Redesigning a minibinder against a ubiquinone-binding protein

The target is a ubiquinone-binding protein from unclassified Gammaproteobacteria.

Target sequence: MHEVHRSALIPYTPQQMFDMVRDVERYPEFLSWVIDATTFEESETHQYASLALSVAGVRREIRTRNELIPGELLRLHLDQGPFQRFGGEWRFTDLGMGSRVELSLAFEFDNPVLVAAFGRGFVSVANRMVDDFCQRADVLYGG

Starting binder: MLSKFKIYFRDPYKKPKVLELYAIIKSKGIKAEYTESGGRLYIEVEDVTEEQQKEILKDLKELLKQ

In silico complex, binder last:
Amino acid sequence: MHEVHRSALIPYTPQQMFDMVRDVERYPEFLSWVIDATTFEESETHQYASLALSVAGVRREIRTRNELIPGELLRLHLDQGPFQRFGGEWRFTDLGMGSRVELSLAFEFDNPVLVAAFGRGFVSVANRMVDDFCQRADVLYGG
Amino acid sequence: MLSKFKIYFRDPYKKPKVLELYAIIKSKGIKAEYTESGGRLYIEVEDVTEEQQKEILKDLKELLKQ
């Protein structure tokens, strides 16, 4: 079982940060390990996201079913992918002059023998996700 | 209980403001480290209350206005 717990303070609103994280189809623009991303069956409270990943030279696909509370929460549930378990959440807290952004992920790969390099690479990119999203927020919202 | 928060800056022209924020945070007795890594500038703070988190963000916004 792998766990990622990361948090940041950023001078943008919870809604701005939520909107950026929810906009999964933009991920290939700033995440080098995401080569394609689509969303479907989307509403204000629900979203499916399909990501084509390239990690350590290994290509895999993940699909998540996401629960949304706009400006507050995006919770991820595994629908399909190379995981025995995968889940987590993004949480966004209003602090007045900005927000606290928190990511919690927990996952376990379903085939540890075949793709050790993918597994180590995925853990690495998962630990950098908050960093990379905060950098993207500066690009989108920074003055 | 340990809680660490990163404050990120992409634009190198903001480095004087990042260092000023770091000095303000340190002057309040908050445990903090300034790091430059991979072309990124950030401050890590430890053991900050929600009130202190709000203060850090307020100070950041004031510096960015300049």

Every structure and binding effect described here is a computer prediction, not a measurement.

1. What do Y8F and Q53F do together? Binder Y8 touches target A8 and C134 and hydrogen-bonds to D131, while binder Q53 touches L9 and hydrogen-bonds to R100. Prediction: The pair is expected to hurt badly, so the starting design remains the parent. The binder shifts, moving F8 to target D138 and G142, and salt bridges to D131 and D132 disappear. Neither phenylalanine side chain can form the old hydrogen bonds, which may explain the slip.

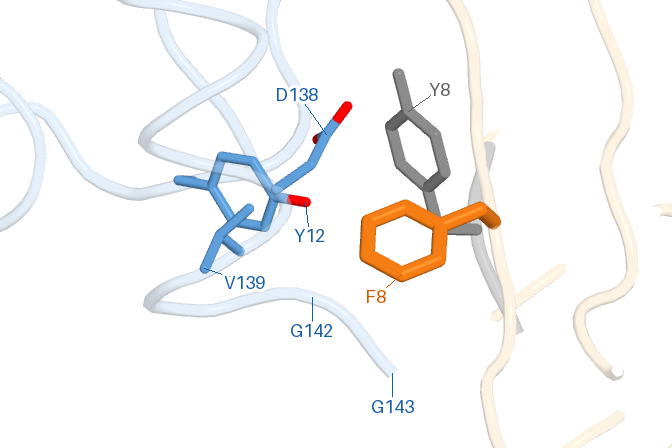
Y8F near target Y12, D138, V139, G142 and G143, with the old binder overlaid on the new pose (old side chain gray, new orange, target residues blue). Here and below, any dashes link polar atoms that lie close in one sampled model; the discussion ignores those that don't recur across predictions.

2. How does K4Y fare? K4, on the binder's first strand, only grazes target S7. Prediction: It is predicted to be harmless but no help, and is not kept. Y4 hydrogen-bonds to S7 through its backbone, which needs no particular side chain.

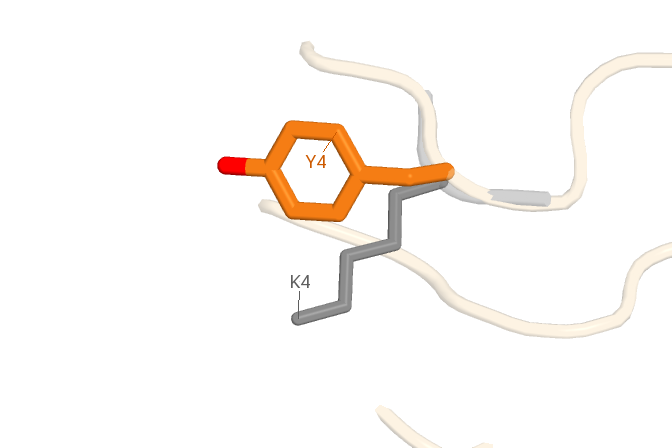
K4Y, with no target residue near enough to draw.

3. What about R10N with K61M? Binder loop residue R10 touches target V139 and makes a backbone hydrogen bond to D138. K61, on the binder's second helix, rests against target P11 and M97. Prediction: Binding is expected to stay about level, and the parent stands. N10 retains the backbone bond and M61 the same neighbors, suggesting that neither positive charge is essential.

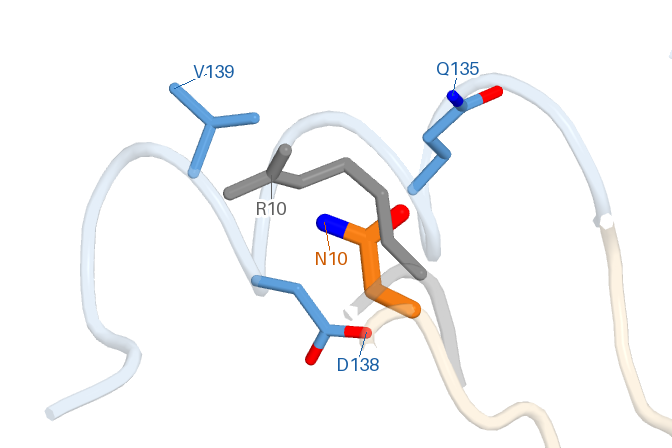
R10N beside target Q135, D138 and V139.

4. What happens with K6R and L57W? Binder K6 pairs its backbone with target S7 and L9 and forms a salt bridge with D131. Binder L57 nestles among target L9, I10, L95, M97 and G98. Prediction: This design severely underperforms in silico, with no reliable placement on the target. Arginine preserves the charge, so the likelier culprit is tryptophan crowding leucine's niche.

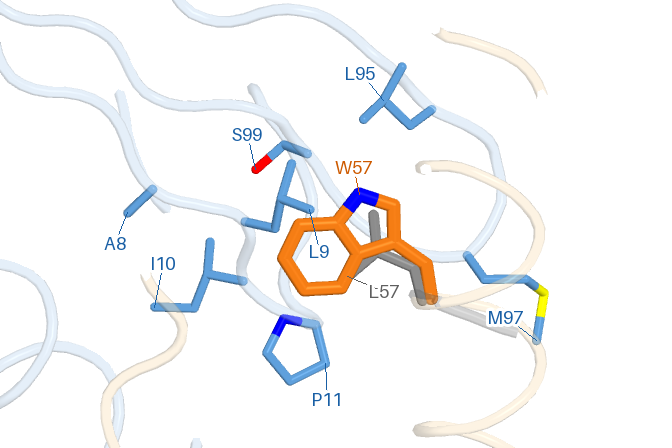
L57W overlaid on the earlier pose, among target A8, L9, I10, P11, L95, M97 and S99.

5. What is the effect of F5A? F5, on the binder's first strand, lies against target S7, L9 and R100. Prediction: The substitution is predicted to strengthen binding, and this design becomes the parent. A5 touches only S7, but binder L2 now reaches S7 and R100, and binder I7 meets L9. Removing the ring may let these neighbors settle onto the target.

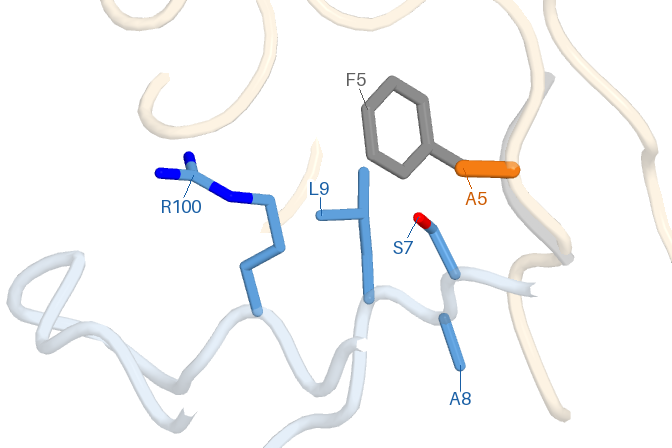
F5A beside target S7, A8, L9 and R100.

6. How do Y8F and L64W combine? Binder Y8 touches target A8, D131 and C134, hydrogen-bonding to D131, while binder L64 just brushes P11. Prediction: The pair outperforms the parent in silico and is carried forward. F8 stays against D131 and C134, and W64 has no lasting target contact, so the contacts do not explain the gain. The tyrosine hydroxyl appears dispensable, which points suspicion at Q53F in design 1.

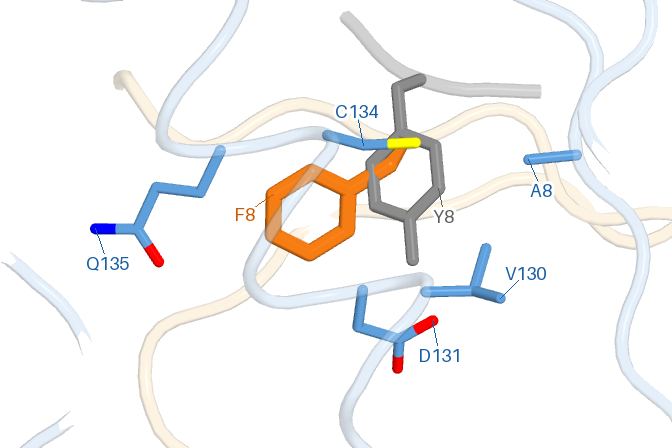
Y8F among target A8, V130, D131, C134 and Q135.

7. What comes of K4Y with R10A? In this parent, binder K4 skims target S7 and binder R10 has no consistent partner. Prediction: The pair is predicted to be harmless, without enough benefit to keep. A10 touches target D138 and bonds to it through the backbone, and binder R40 gains polar contacts with D132 and Q135. Extra contacts evidently need not improve a design.

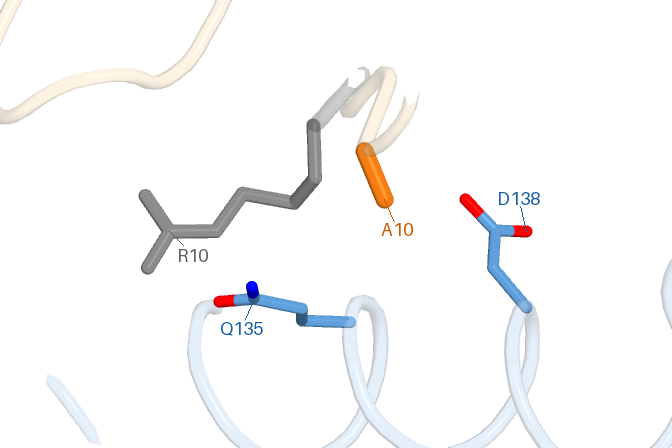
R10A beside target Q135 and D138.

8. How do K4D and I7F perform? Binder K4 lightly touches target S7, and binder I7 leans on L9. Prediction: They are expected to hurt considerably and are dropped. D4 makes a backbone hydrogen bond to S7 and F7 still meets L9, but binder L2 and A5 lose hold of S7. The larger ring or the reversed charge may disturb how the strand sits.

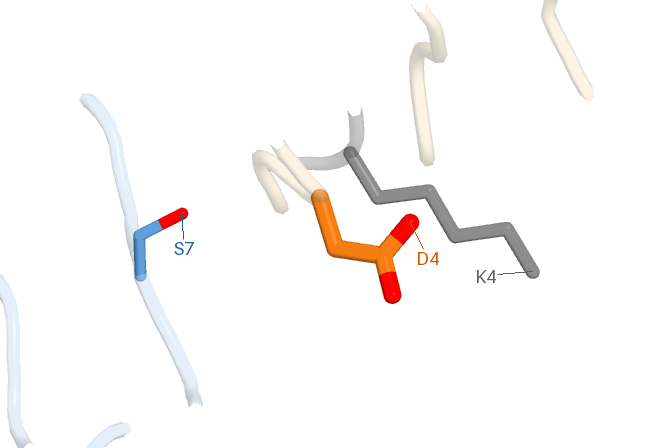
K4D beside target S7.

9. What follows from K6R and K61N? Binder K6 pairs with the target strand and forms the D131 salt bridge. Binder K61 touches target P11 and M97, hydrogen-bonding to the P11 backbone. Prediction: The combination is predicted to be helpful and becomes the parent. R6 preserves lysine's contacts, N61 bonds to the M97 backbone instead, and binder R10 now touches P11. Asparagine's short amide may suit this target loop, though either substitution could supply the gain.

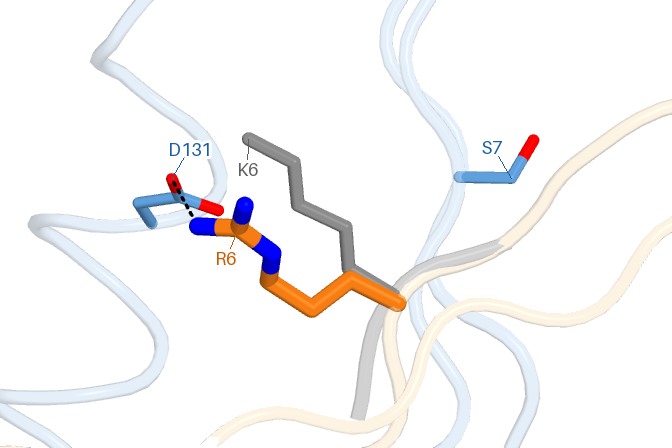
K6R beside target S7 and D131.

10. What do R40M and Q53E do? R40, on the binder's third strand, rests on target Q135, while binder Q53 touches L9 and hydrogen-bonds to R100. Prediction: The pair is predicted to weaken binding sharply and is discarded. M40 still touches Q135 and E53 forms a salt bridge with R100, but binder L2 loses its contacts and F8 its backbone bond to target L9. Those losses may outweigh the new charge pair.

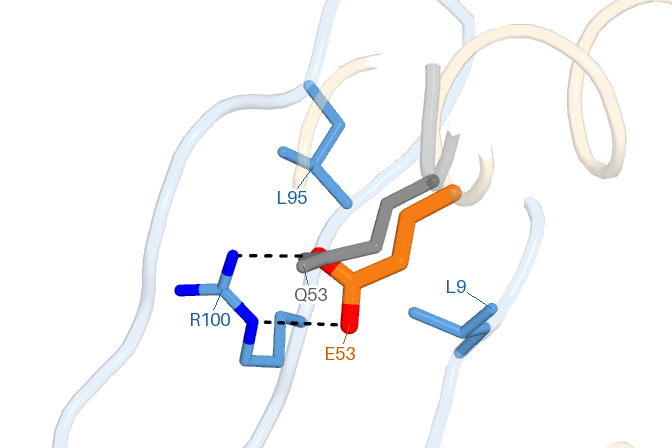
Q53E beside target L9, L95 and R100.

11. And Q53E paired with K4Y? Binder Q53 contacts target L9 and R100, and binder K4 grazes S7. Prediction: This design falls far short of the parent in silico. E53 again pairs with R100 and Y4 makes a backbone bond to S7, while binder Y42 loses its hydrogen bond to target Q135. K4Y was neutral earlier, making glutamate the main suspect.

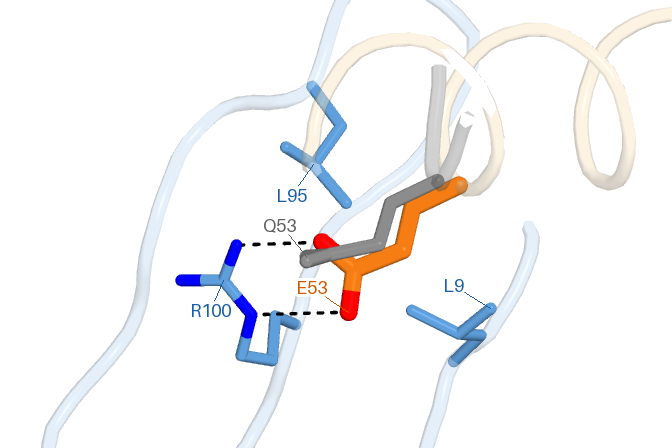
Q53E with target L9, L95 and R100.

12. What about L2P and P12I, both in binder loops? L2 lies against target S7 and R100, while P12 has no persistent target contact. Prediction: They are predicted to be very harmful, and neither is kept. Neither new residue holds on to the target, and binder F8 loses its contact with I10 and backbone bond to L9. Losing leucine's packing, or changing backbone flexibility at either site, could be responsible.

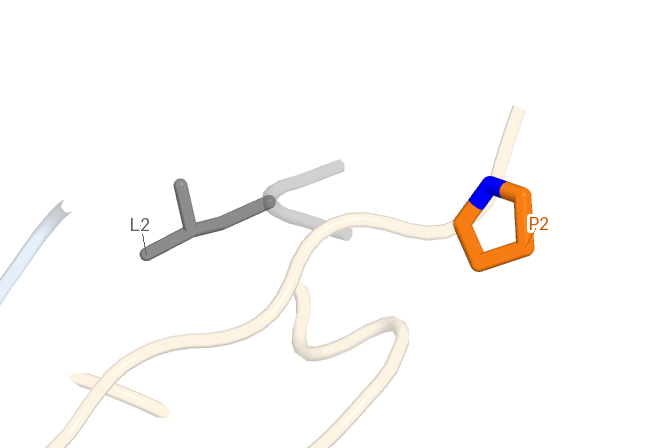
L2P, with the old binder overlaid on the new pose and no target residue within drawing range.

13. What does Q53E do alone? The parent's glutamine sits against target L9 and hydrogen-bonds to R100. Prediction: It is expected to hurt greatly, enough to account for designs 10 and 11. The R100 salt bridge forms, but binder L2 lets go and F8 loses its backbone bond to target L9. A charge may be costly to bury beside that leucine, especially with binder E50 already pairing with R100.

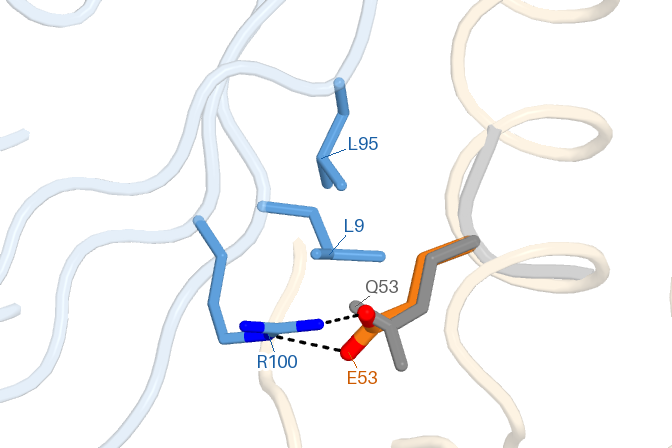
The lone Q53E substitution near target L9, L95 and R100.

14. How do R6N and L60I fare? Binder R6 provides strand pairing and the salt bridge to target D131, and binder L60 touches P11. Prediction: The design underperforms in silico, so the parent stays. N6 keeps the backbone pairing and I60 still meets P11, but the salt bridge is gone and binder F8 loses contacts. Asparagine is probably too short and neutral to engage D131, although L60I may contribute.

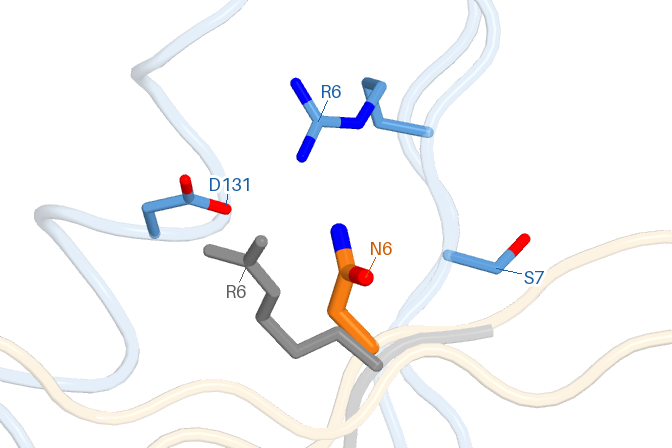
Binder substitution R6N beside the target's own R6, S7 and D131.

15. What happens with R40N and L57Y? Binder R40 touches target Q135, and binder L57 fills the niche between L9, I10, L95, M97 and G98. Prediction: The pair is predicted to weaken binding drastically and is set aside. No dependable binding arrangement emerges. As in design 4, an aromatic ring at 57 may be too bulky, though neither design tests it alone.

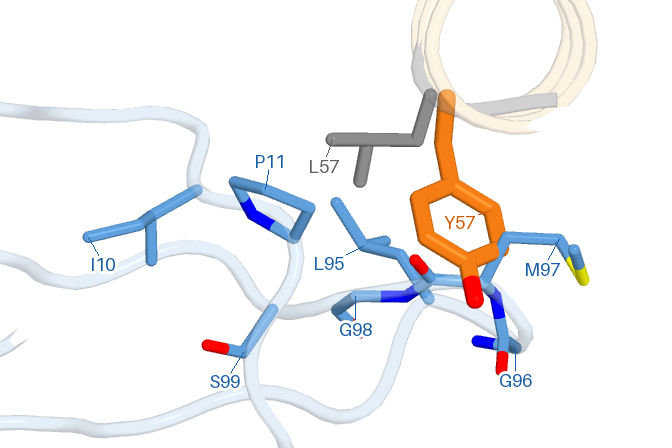
L57Y overlaid on the earlier pose, near target I10, P11, L95, G96, M97, G98 and S99.

16. What is the effect of R40A and E50A? Binder R40 meets target Q135, while binder E50 touches L95 and forms a salt bridge with R100. Prediction: The substitutions are predicted to be harmful and are not adopted. Neither alanine keeps a steady contact, and binder F8 loses target A8, L9 and I10. The long side chains may brace the two sides of the interface.

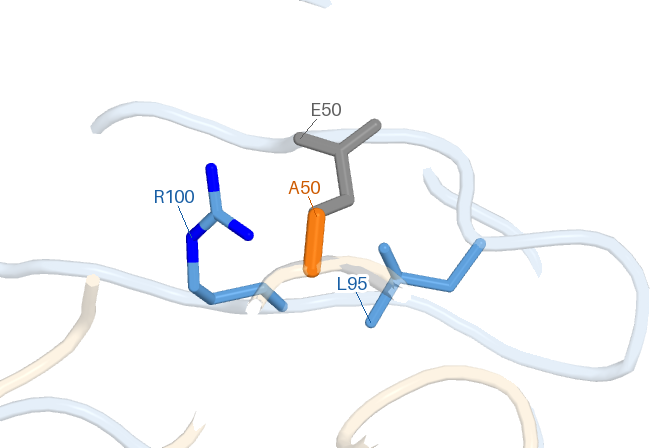
E50A beside target L95 and R100.

17. How do R6F and Q53Y combine? Binder R6 pairs its charge with target D131, and binder Q53 touches L9 and hydrogen-bonds to R100. Prediction: The design heavily underperforms the parent in silico, and the binder cannot be placed with confidence. Phenylalanine cannot form the salt bridge and tyrosine may crowd glutamine's site, so either could be at fault.

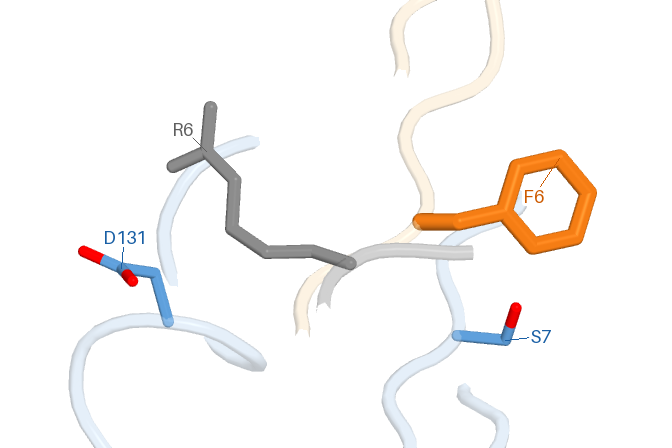
R6F beside target S7 and D131.

18. What does R40M do alone? The parent's arginine lies along target Q135. Prediction: It is expected to hurt, though less than when paired with Q53E, and is not kept. M40 still touches Q135, but binder F8 loses its contact with I10 and backbone bond to L9. Arginine's charge may suit this helix, which carries target D131, D132 and D138, although the parent's R40 shows no steady salt bridge.

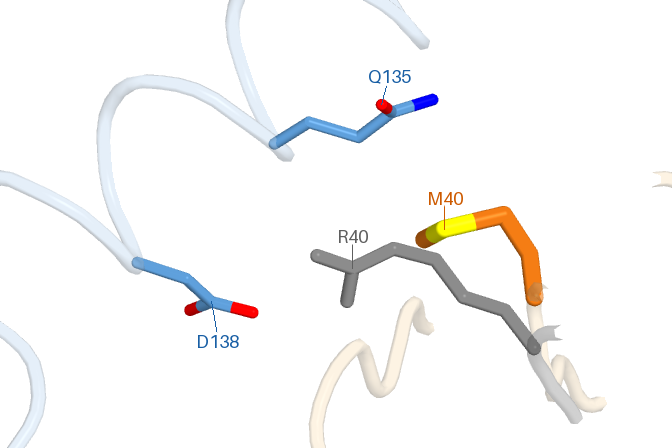
R40M beside target Q135 and D138.

The best overall is design 9, carrying F5A, K6R, Y8F, K61N and L64W. It far outperforms the starting binder in silico, with a confidently modelled interface.

Final binder: MLSKARIFFRDPYKKPKVLELYAIIKSKGIKAEYTESGGRLYIEVEDVTEEQQKEILKDLNELWKQ

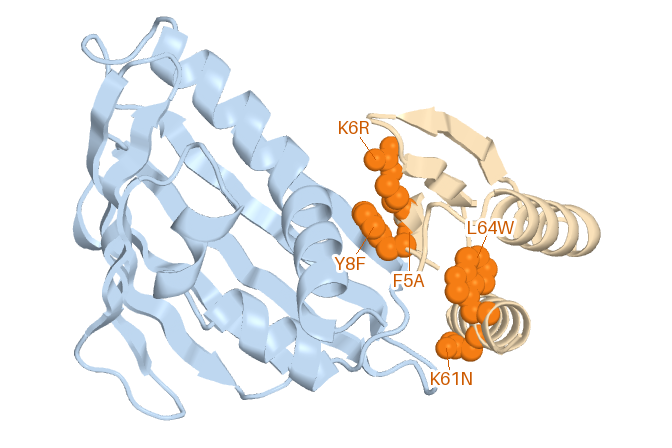
The final complex, with the target pale blue, the binder pale orange and side chains that differ from the start as orange spheres.

So what does this target want? The predictions favor a binder strand that pairs with target S7 and L9, with a small residue at binder position 5, a long positive side chain at 6 for target D131, and a phenyl ring at 8 against C134. Binder L2 and I7 add nonpolar packing alongside, and arginine is preferred at 40, beside target Q135.

On the binder's helix, they favor leucine at 57 in the niche around target L9, L95 and M97, neutral glutamine at 53 and glutamate at 50 facing R100, and asparagine at 61 by the M97 backbone. Binder positions 4 and 10 tolerate some variety.

The clearest thing to avoid is glutamate at 53, despite its modelled salt bridge. Aromatic rings at 53 or 57, losing the charge at 6, and the K4D/I7F and L2P/P12I pairs also look unfavorable, though that evidence comes only from combined substitutions.